Nanobody Mutations at the Surface of a Vibrio KfrA N-Terminal Domain-Containing Protein

The target is the KfrA N-terminal DNA-binding domain-containing protein from Vibrio; the sequence used may be one domain of it.

Target sequence: MKTAKPTAEQRLHEALNRLINGEPTKVKSKGQLTLNKINKEAGLGHSYIHKFPRLIEEATPIIEKYNQDRKLLLNNYLNIKEVELSELEKLRIEVNRERDLKDKYRNQKEDLEIKLKKLESLNNTLMYRVFELQNDINSSVTYMLENKV

Starting nanobody sequence: QVQLVETGGGLVQTGGSLRLSCKASGRTSILKDVGWFRQAPGKERDFVAKITLSVDTTTYADSVKGRFTISRDNASNMVYLLMNNLKPEDTAVYYCAAARLYPLLPELTELWDYWGQGTQVTVSS

Modelled complex:
Amino acid sequence: MKTAKPTAEQRLHEALNRLINGEPTKVKSKGQLTLNKINKEAGLGHSYIHKFPRLIEEATPIIEKYNQDRKLLLNNYLNIKEVELSELEKLRIEVNRERDLKDKYRNQKEDLEIKLKKLESLNNTLMYRVFELQNDINSSVTYMLENKV
Amino acid sequence: QVQLVETGGGLVQTGGSLRLSCKASGRTSILKDVGWFRQAPGKERDFVAKITLSVDTTTYADSVKGRFTISRDNASNMVYLLMNNLKPEDTAVYYCAAARLYPLLPELTELWDYWGQGTQVTVSS
């Protein structure tokens, strides 16, 4: 019946399964899976899981397998890294070469941007001086036309 | 979807033996546990035994410990319940069940997601 509230044991069942599936809600997922971590994930008081020895008996092989698999995965990752060291070294050299090229082009881009800003400033200054000179010429022509005589 | 089909039920005399089989088909890779329940007339479904597929550990109801053995065959997706030294109180419809989450409280039927149709086991005196 969906109207019943979950028991402490049902909450522990759900907590273990969330932790195994990598979806904890109340604890961090890193590190070993422990009874204390399951208890905290279930939101229960300190050491409450120890009231349920049959549940612990059922969970223990699953916890041990999870931690053993995690340890083996870490060991396999380290062994794979050692075998692929020469390939990783080649890739690392290639990455460094590309980074150096990127830095070179970035510096060239920054230099060109500075030059562009200087040219834009100069262009704006020259345009303003052209407007000033045009206004001076127009004013002089107007004055001369008004004073003929 | 997972489907479970039980076979192997029948009539046997007290002290006899019987082996039930459960064939799982469909998307069986999602299953964590497979187990057996039984239901006598007028009673609720009772947990009998289960096997946790990832670790091959087994759990038995107290009433069947030492007499029943659950096992599996990885190649055929089969789970077996070998029932020895059968008693009249073992008479029931036996159901295969499977769970997508590790059932830490295996006696709770609501933790089991998939069920077979059941097979009758009758133990005569």

All structures and binding outcomes reported here are computed, and none has been tested by experiment. Residue numbers run sequentially along each chain as shown.

1. The first candidate places valine in place of Leu105, in CDR3 of the binder. The mutation is predicted to be neutral, and the starting design remains the running best. Leu105 lies against Glu9 and Gln10 of the target, and Val105 keeps only the Glu9 contact. Elsewhere, binder Lys50 no longer rests against target Glu58, while binder Asp33 no longer sits near that residue's like charge. A plausible reading is that the smaller nonpolar side chain still fills enough of this spot.

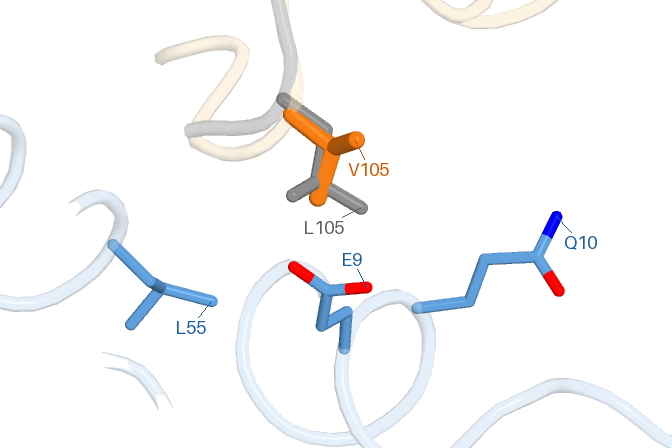
Valine in place of Leu105, with the old side chain in gray, the new one in orange and target residues Glu9, Gln10 and Leu55 in blue. In every panel, a dashed line is a polar contact in that particular model; the text counts only contacts that most of the models share.

2. This candidate carries alanine in place of Val55, in CDR2. Predicted affinity falls sharply, and the mutation is not carried forward. In the running best, Val55 touches target Pro61 and Lys65. The variant gives no reliably placed complex, so its own contacts cannot be read. Alanine is also nonpolar but smaller, which suggests that the lost bulk matters here.

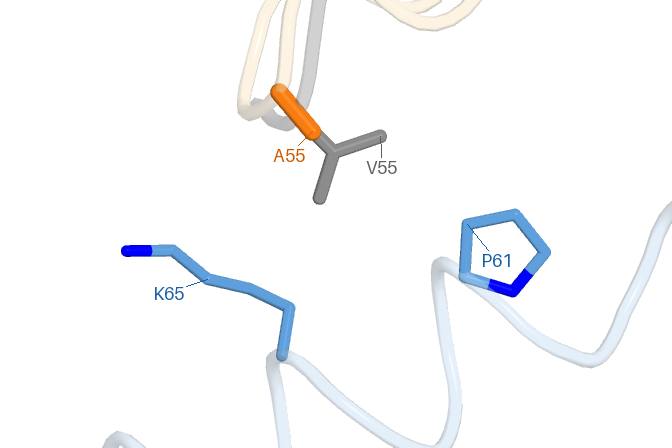
Alanine in place of Val55, laid onto the earlier design's pose, with target residues Pro61 and Lys65.

3. Here phenylalanine stands in place of Leu111, near the end of CDR3. The candidate is predicted to bind far more weakly, and the running best is unchanged. Leu111 makes a nonpolar contact with target His13. With phenylalanine, the model does not settle on a dependable arrangement of the two proteins. The larger aromatic ring may be too bulky for the space that leucine occupies.

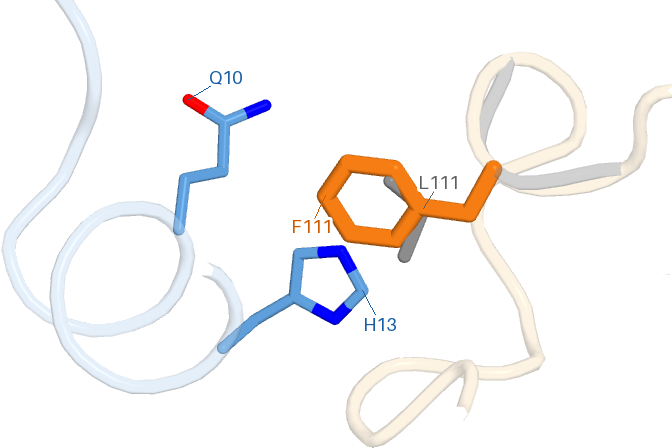
Phenylalanine in place of Leu111, laid onto the earlier design's pose, with target residues Gln10 and His13.

4. Two mutations are made together: leucine in place of Thr52 in CDR2, and proline in place of Leu101 in CDR3. The pair is predicted to be strongly deleterious, and neither is kept. Thr52 has only marginal contact with target Glu58 and Ile62, whereas Leu101 lies against target Asn17. No trustworthy pose emerges for the double variant. Proline restricts the backbone and may disturb the CDR3 loop, but the two effects cannot be separated.

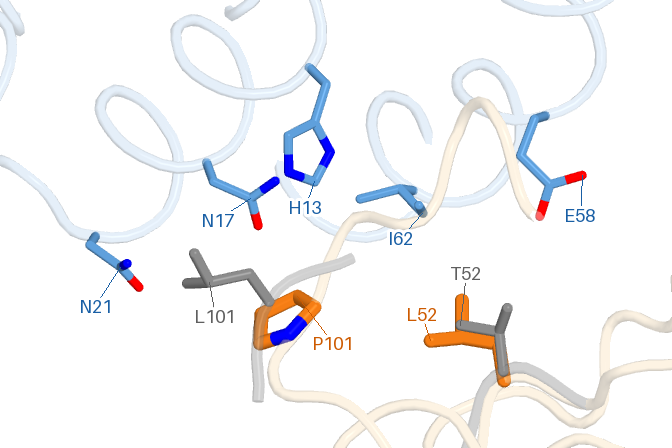
Leucine in place of Thr52 and proline in place of Leu101, laid onto the earlier design's pose, with target residues His13, Asn17, Asn21, Glu58 and Ile62.

5. Position 105 changes again, this time with lysine in place of Leu105. The candidate is a much poorer predicted binder than the running best, which stays as it was. The leucine contacts target Glu9 and Gln10, and a positive charge near Glu9 might look attractive. Yet the modelled complex becomes uncertain. One inference is that placing a long, charged chain here costs more than any attraction to Glu9 returns.

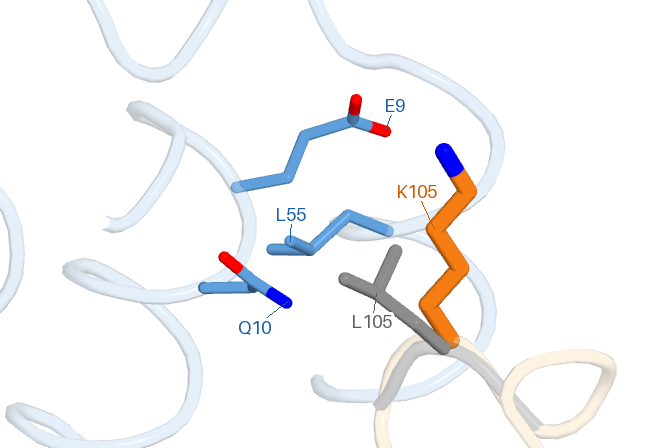
Lysine in place of Leu105, laid onto the earlier design's pose, with target residues Glu9, Gln10 and Leu55.

6. This candidate combines glycine in place of Ser54, in CDR2, with phenylalanine in place of Leu111, in CDR3. By the model, it is far less likely to bind, and both mutations are dropped. Ser54 only grazes target Lys65, while Leu111 contacts target His13. The pair yields no clear binding arrangement. Phenylalanine at 111 gives a similarly large loss on its own, so its size may be enough to explain this result; the effect of glycine remains unknown.

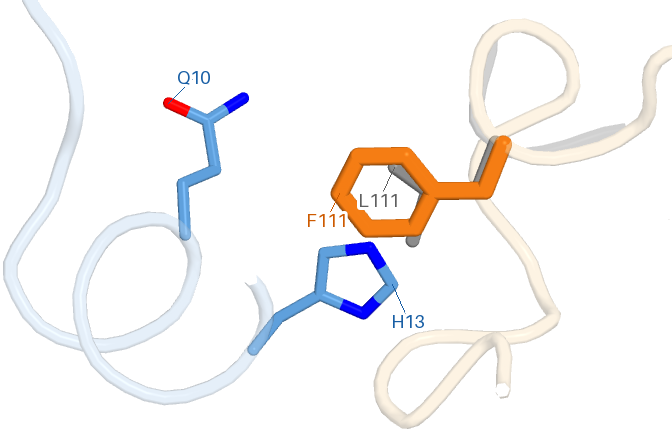
Phenylalanine in place of Leu111, from the candidate that also has glycine in place of Ser54, with target residues Gln10 and His13.

7. Histidine goes in place of Leu104, in the middle of CDR3. Predicted affinity drops by a large margin, and the running best does not change. Leu104 is the most widely engaged side chain of the binder, touching His13, Leu16, Leu55, Glu58 and Ala59 of the target. The histidine variant has no well-defined pose. Histidine is more polar than leucine, and so probably suits the nonpolar part of this surface less well.

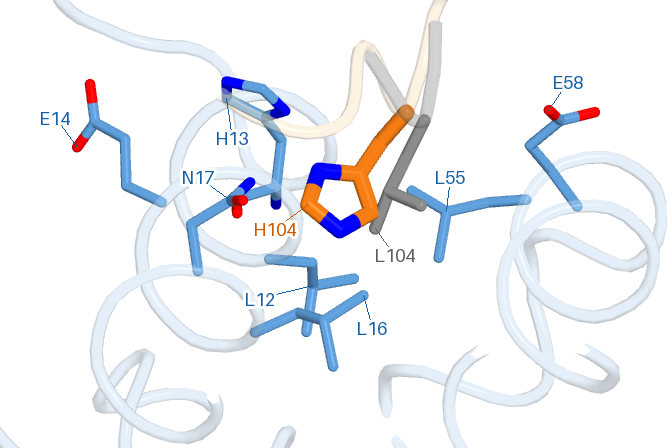
Histidine in place of Leu104, laid onto the earlier design's pose, with target residues Leu12, His13, Glu14, Leu16, Asn17, Leu55 and Glu58.

8. Two CDR3 mutations are paired: alanine in place of Pro103 and asparagine in place of Leu105. The candidate is predicted to bind much more weakly and is set aside. Pro103 has slight contact with target His13 and Glu58; Leu105 lies on target Glu9 and Gln10. The new complex is not predicted with any certainty. Exchanging leucine for polar asparagine may remove useful nonpolar contact, although the share due to alanine cannot be told apart.

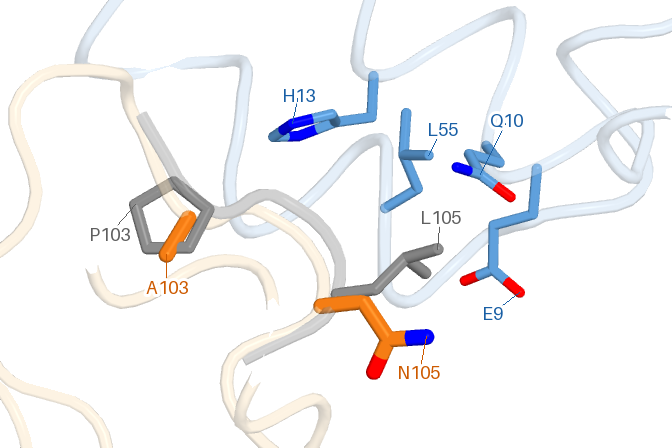
Alanine in place of Pro103 and asparagine in place of Leu105, with target residues Glu9, Gln10, His13 and Leu55.

9. This candidate has proline in place of Lys50, in CDR2, and aspartate in place of Leu111, in CDR3. Together they are predicted to be highly deleterious, and the running best stands. Lys50 forms a salt bridge with target Glu58 and lies against it; Leu111 contacts target His13. The pair leaves the binding pose unresolved. Proline cannot supply the positive charge that pairs with Glu58, a likely part of the loss, but aspartate may contribute as well.

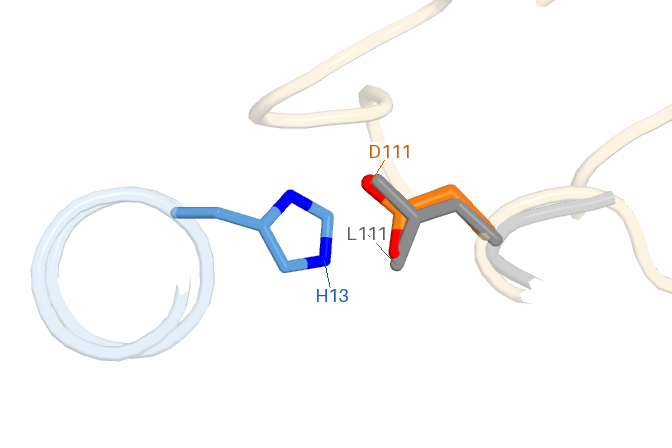
Aspartate in place of Leu111, from the candidate that also has proline in place of Lys50, laid onto the earlier design's pose, with target residue His13.

10. Lysine in place of Leu104 is combined with isoleucine in place of Leu108, both in CDR3. The result is a far poorer predicted binder, and neither mutation is retained. Leu104 covers target His13, Leu16, Leu55, Glu58 and Ala59, while Leu108 makes a smaller contact with Gln10. Again the model finds no convincing pose. Lysine's charge is probably a poor match for the nonpolar residues around position 104; isoleucine's effect is not isolated.

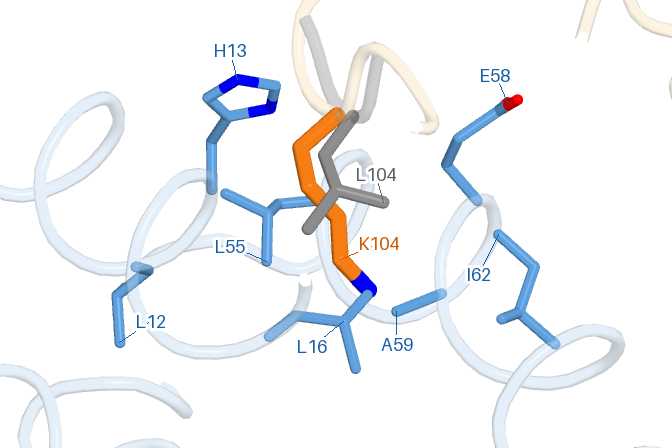
Lysine in place of Leu104, from the candidate that also has isoleucine in place of Leu108, laid onto the earlier design's pose, with target residues Leu12, His13, Leu16, Leu55, Glu58, Ala59 and Ile62.

11. Threonine in place of Leu101 joins methionine in place of Pro103, both in CDR3. Predicted affinity rises, and this candidate becomes the running best with both mutations. Thr101 keeps the contact with target Asn17, while Met103 turns a marginal touch into a fuller contact with target His13. Near target Glu58, the packing of binder Lys50 and the like charge of binder Asp33 are both lost. Methionine's longer nonpolar side chain may help, but the pair's gain cannot be divided.

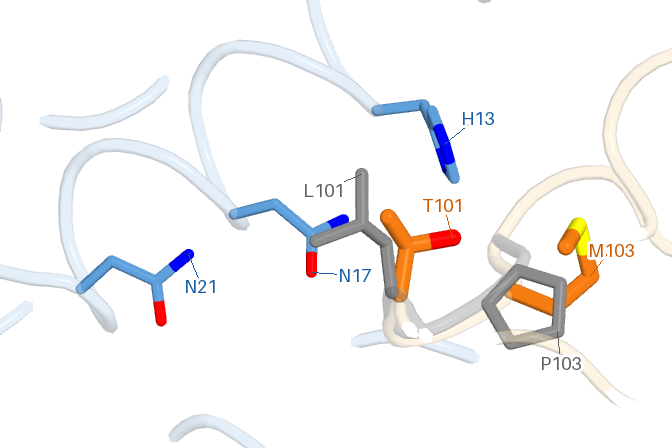
Threonine in place of Leu101 and methionine in place of Pro103, with target residues His13, Asn17 and Asn21.

12. Starting from that new running best, lysine replaces Tyr102 and glycine replaces Leu104, side by side in CDR3. The candidate is predicted to bind far more weakly, and both mutations are rejected. The backbone of Tyr102 hydrogen-bonds to target His13 and Asn17, and its ring lies against Ile20 and Ile62. Leu104 also offers a backbone hydrogen bond to His13, along with its broad side-chain contact. No dependable pose remains. The combined loss of an aromatic ring and a nonpolar side chain is a reasonable explanation.

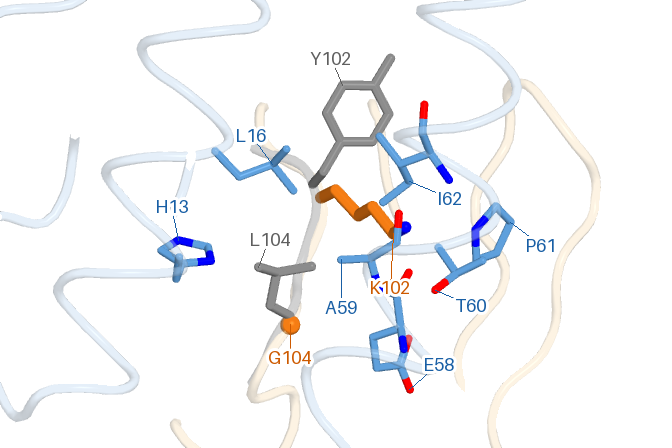
Lysine in place of Tyr102 and glycine in place of Leu104, laid onto the earlier design's pose, with target residues His13, Leu16, Glu58, Ala59, Thr60, Pro61 and Ile62.

13. Valine in place of Leu105 returns, now with histidine in place of Glu107, also in CDR3. The pair is predicted to be beneficial, and both mutations enter the running best. Val105 retains contact with target Glu9 but not Gln10. Position 107 has no steady target contact before or after, though binder Thr101 gains a hydrogen bond to target His13. Removing a negative charge at 107 may ease the approach to a surface that includes Glu9, but the contacts do not show which mutation matters.

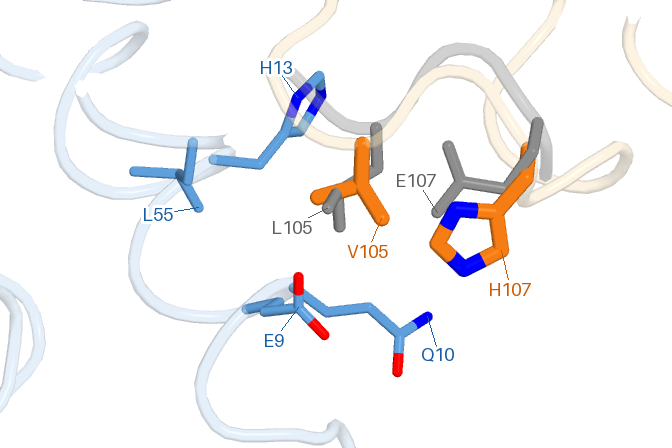
Valine in place of Leu105 and histidine in place of Glu107, with target residues Glu9, Gln10, His13 and Leu55.

14. Alanine in place of Val55 is tried once more, in the updated running best. It is again much less likely to bind, by the model, and valine stays. Val55 touches target Pro61 and Lys65, whereas Ala55 has no steady target contact. The smaller side chain probably cannot fill the same nonpolar role.

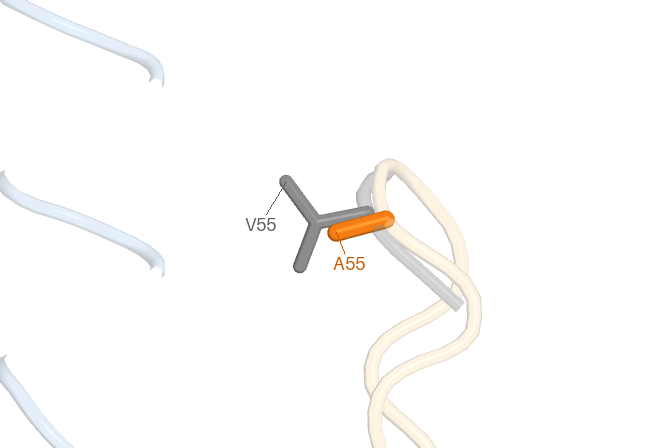
Alanine in place of Val55, with the old binder laid onto the new pose and no target residue close enough to be drawn.

15. Tyrosine takes the place of Ser54, in CDR2. This candidate is predicted to bind more tightly and becomes the running best. Ser54 scarcely meets target Lys65; Tyr54 lies against Ile62, Lys65 and Tyr66 and hydrogen-bonds to Asp69. Nearby, binder Thr52 and Val55 both gain contact with Ile62, and binder Tyr102 gains contact with Asn17. A large aromatic side chain with a polar hydroxyl appears well suited to this mixed surface.

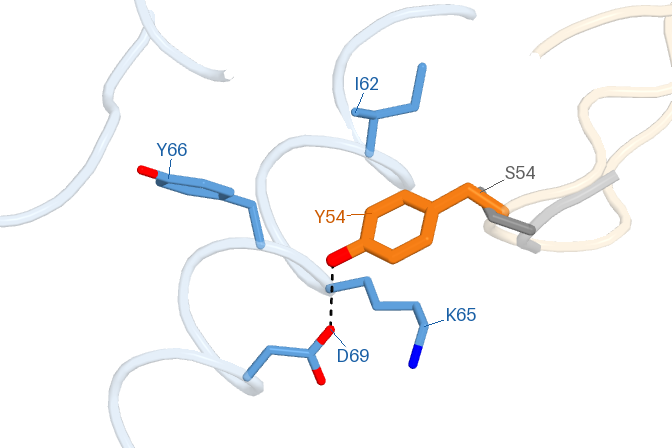
Tyrosine in place of Ser54, with target residues Ile62, Lys65, Tyr66 and Asp69.

16. Tyrosine is also placed in place of Thr57, farther along CDR2. Predicted affinity is essentially unchanged, so the mutation is not adopted. Thr57 contacts target Pro61; Tyr57 keeps that contact and adds one with Glu58, but binder Val55 loses its contact with Ile62. The gain and the loss may roughly cancel.

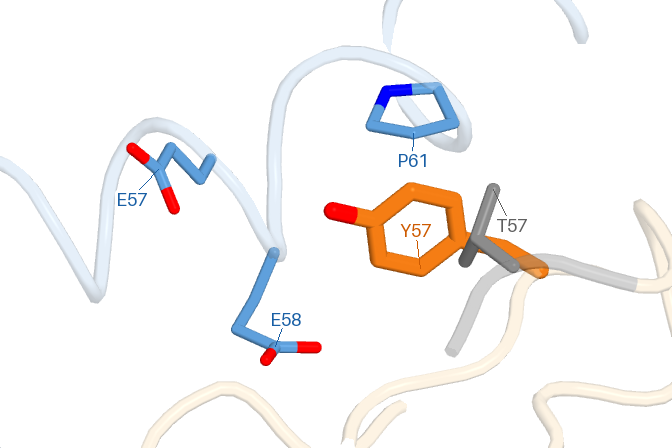
Tyrosine in place of Thr57, with target residues Glu57, Glu58 and Pro61.

The overall best is therefore the candidate with tyrosine at 54, threonine at 101, methionine at 103, valine at 105 and histidine at 107. It is a far better predicted binder than the starting design, and its modelled interface is confident.

Final nanobody sequence: QVQLVETGGGLVQTGGSLRLSCKASGRTSILKDVGWFRQAPGKERDFVAKITLYVDTTTYADSVKGRFTISRDNASNMVYLLMNNLKPEDTAVYYCAAARTYMLVPHLTELWDYWGQGTQVTVSS

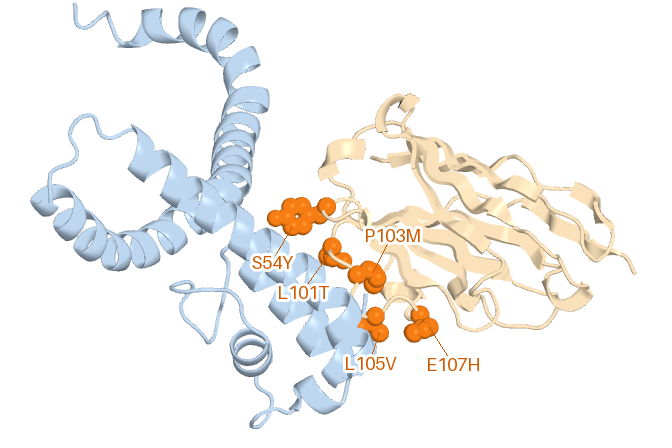
The whole final complex, with the target in pale blue, the binder in pale orange and the side chains that differ from the start as orange spheres.

What the predictions favor is a CDR3 that is largely nonpolar where it meets the target helices. Position 104 carries the broadest contact, against His13, Leu16, Leu55, Glu58 and Ala59, and wants leucine: histidine alone fails, and lysine and glycine fail in combinations. Position 111 favors leucine over phenylalanine; aspartate also fares badly, though only alongside another mutation. Position 105 accepts leucine or valine near Glu9, but not lysine, and asparagine is doubtful. Tyrosine at 102 offers both backbone hydrogen bonds and an aromatic surface, though it was changed only together with Leu104. Threonine at 101 and methionine at 103 are favored as a pair.

In CDR2, valine at 55 should keep its bulk, since alanine fails in two backgrounds. Tyrosine at 54 is the clearest single gain, reaching Ile62, Lys65, Tyr66 and Asp69. At 57, threonine and tyrosine look equivalent. A positive charge at 50 suits target Glu58, but its separate value is untested. The main things to avoid are charged or polar substitutions at the leucine contacts, and changes in size at 55 and 111.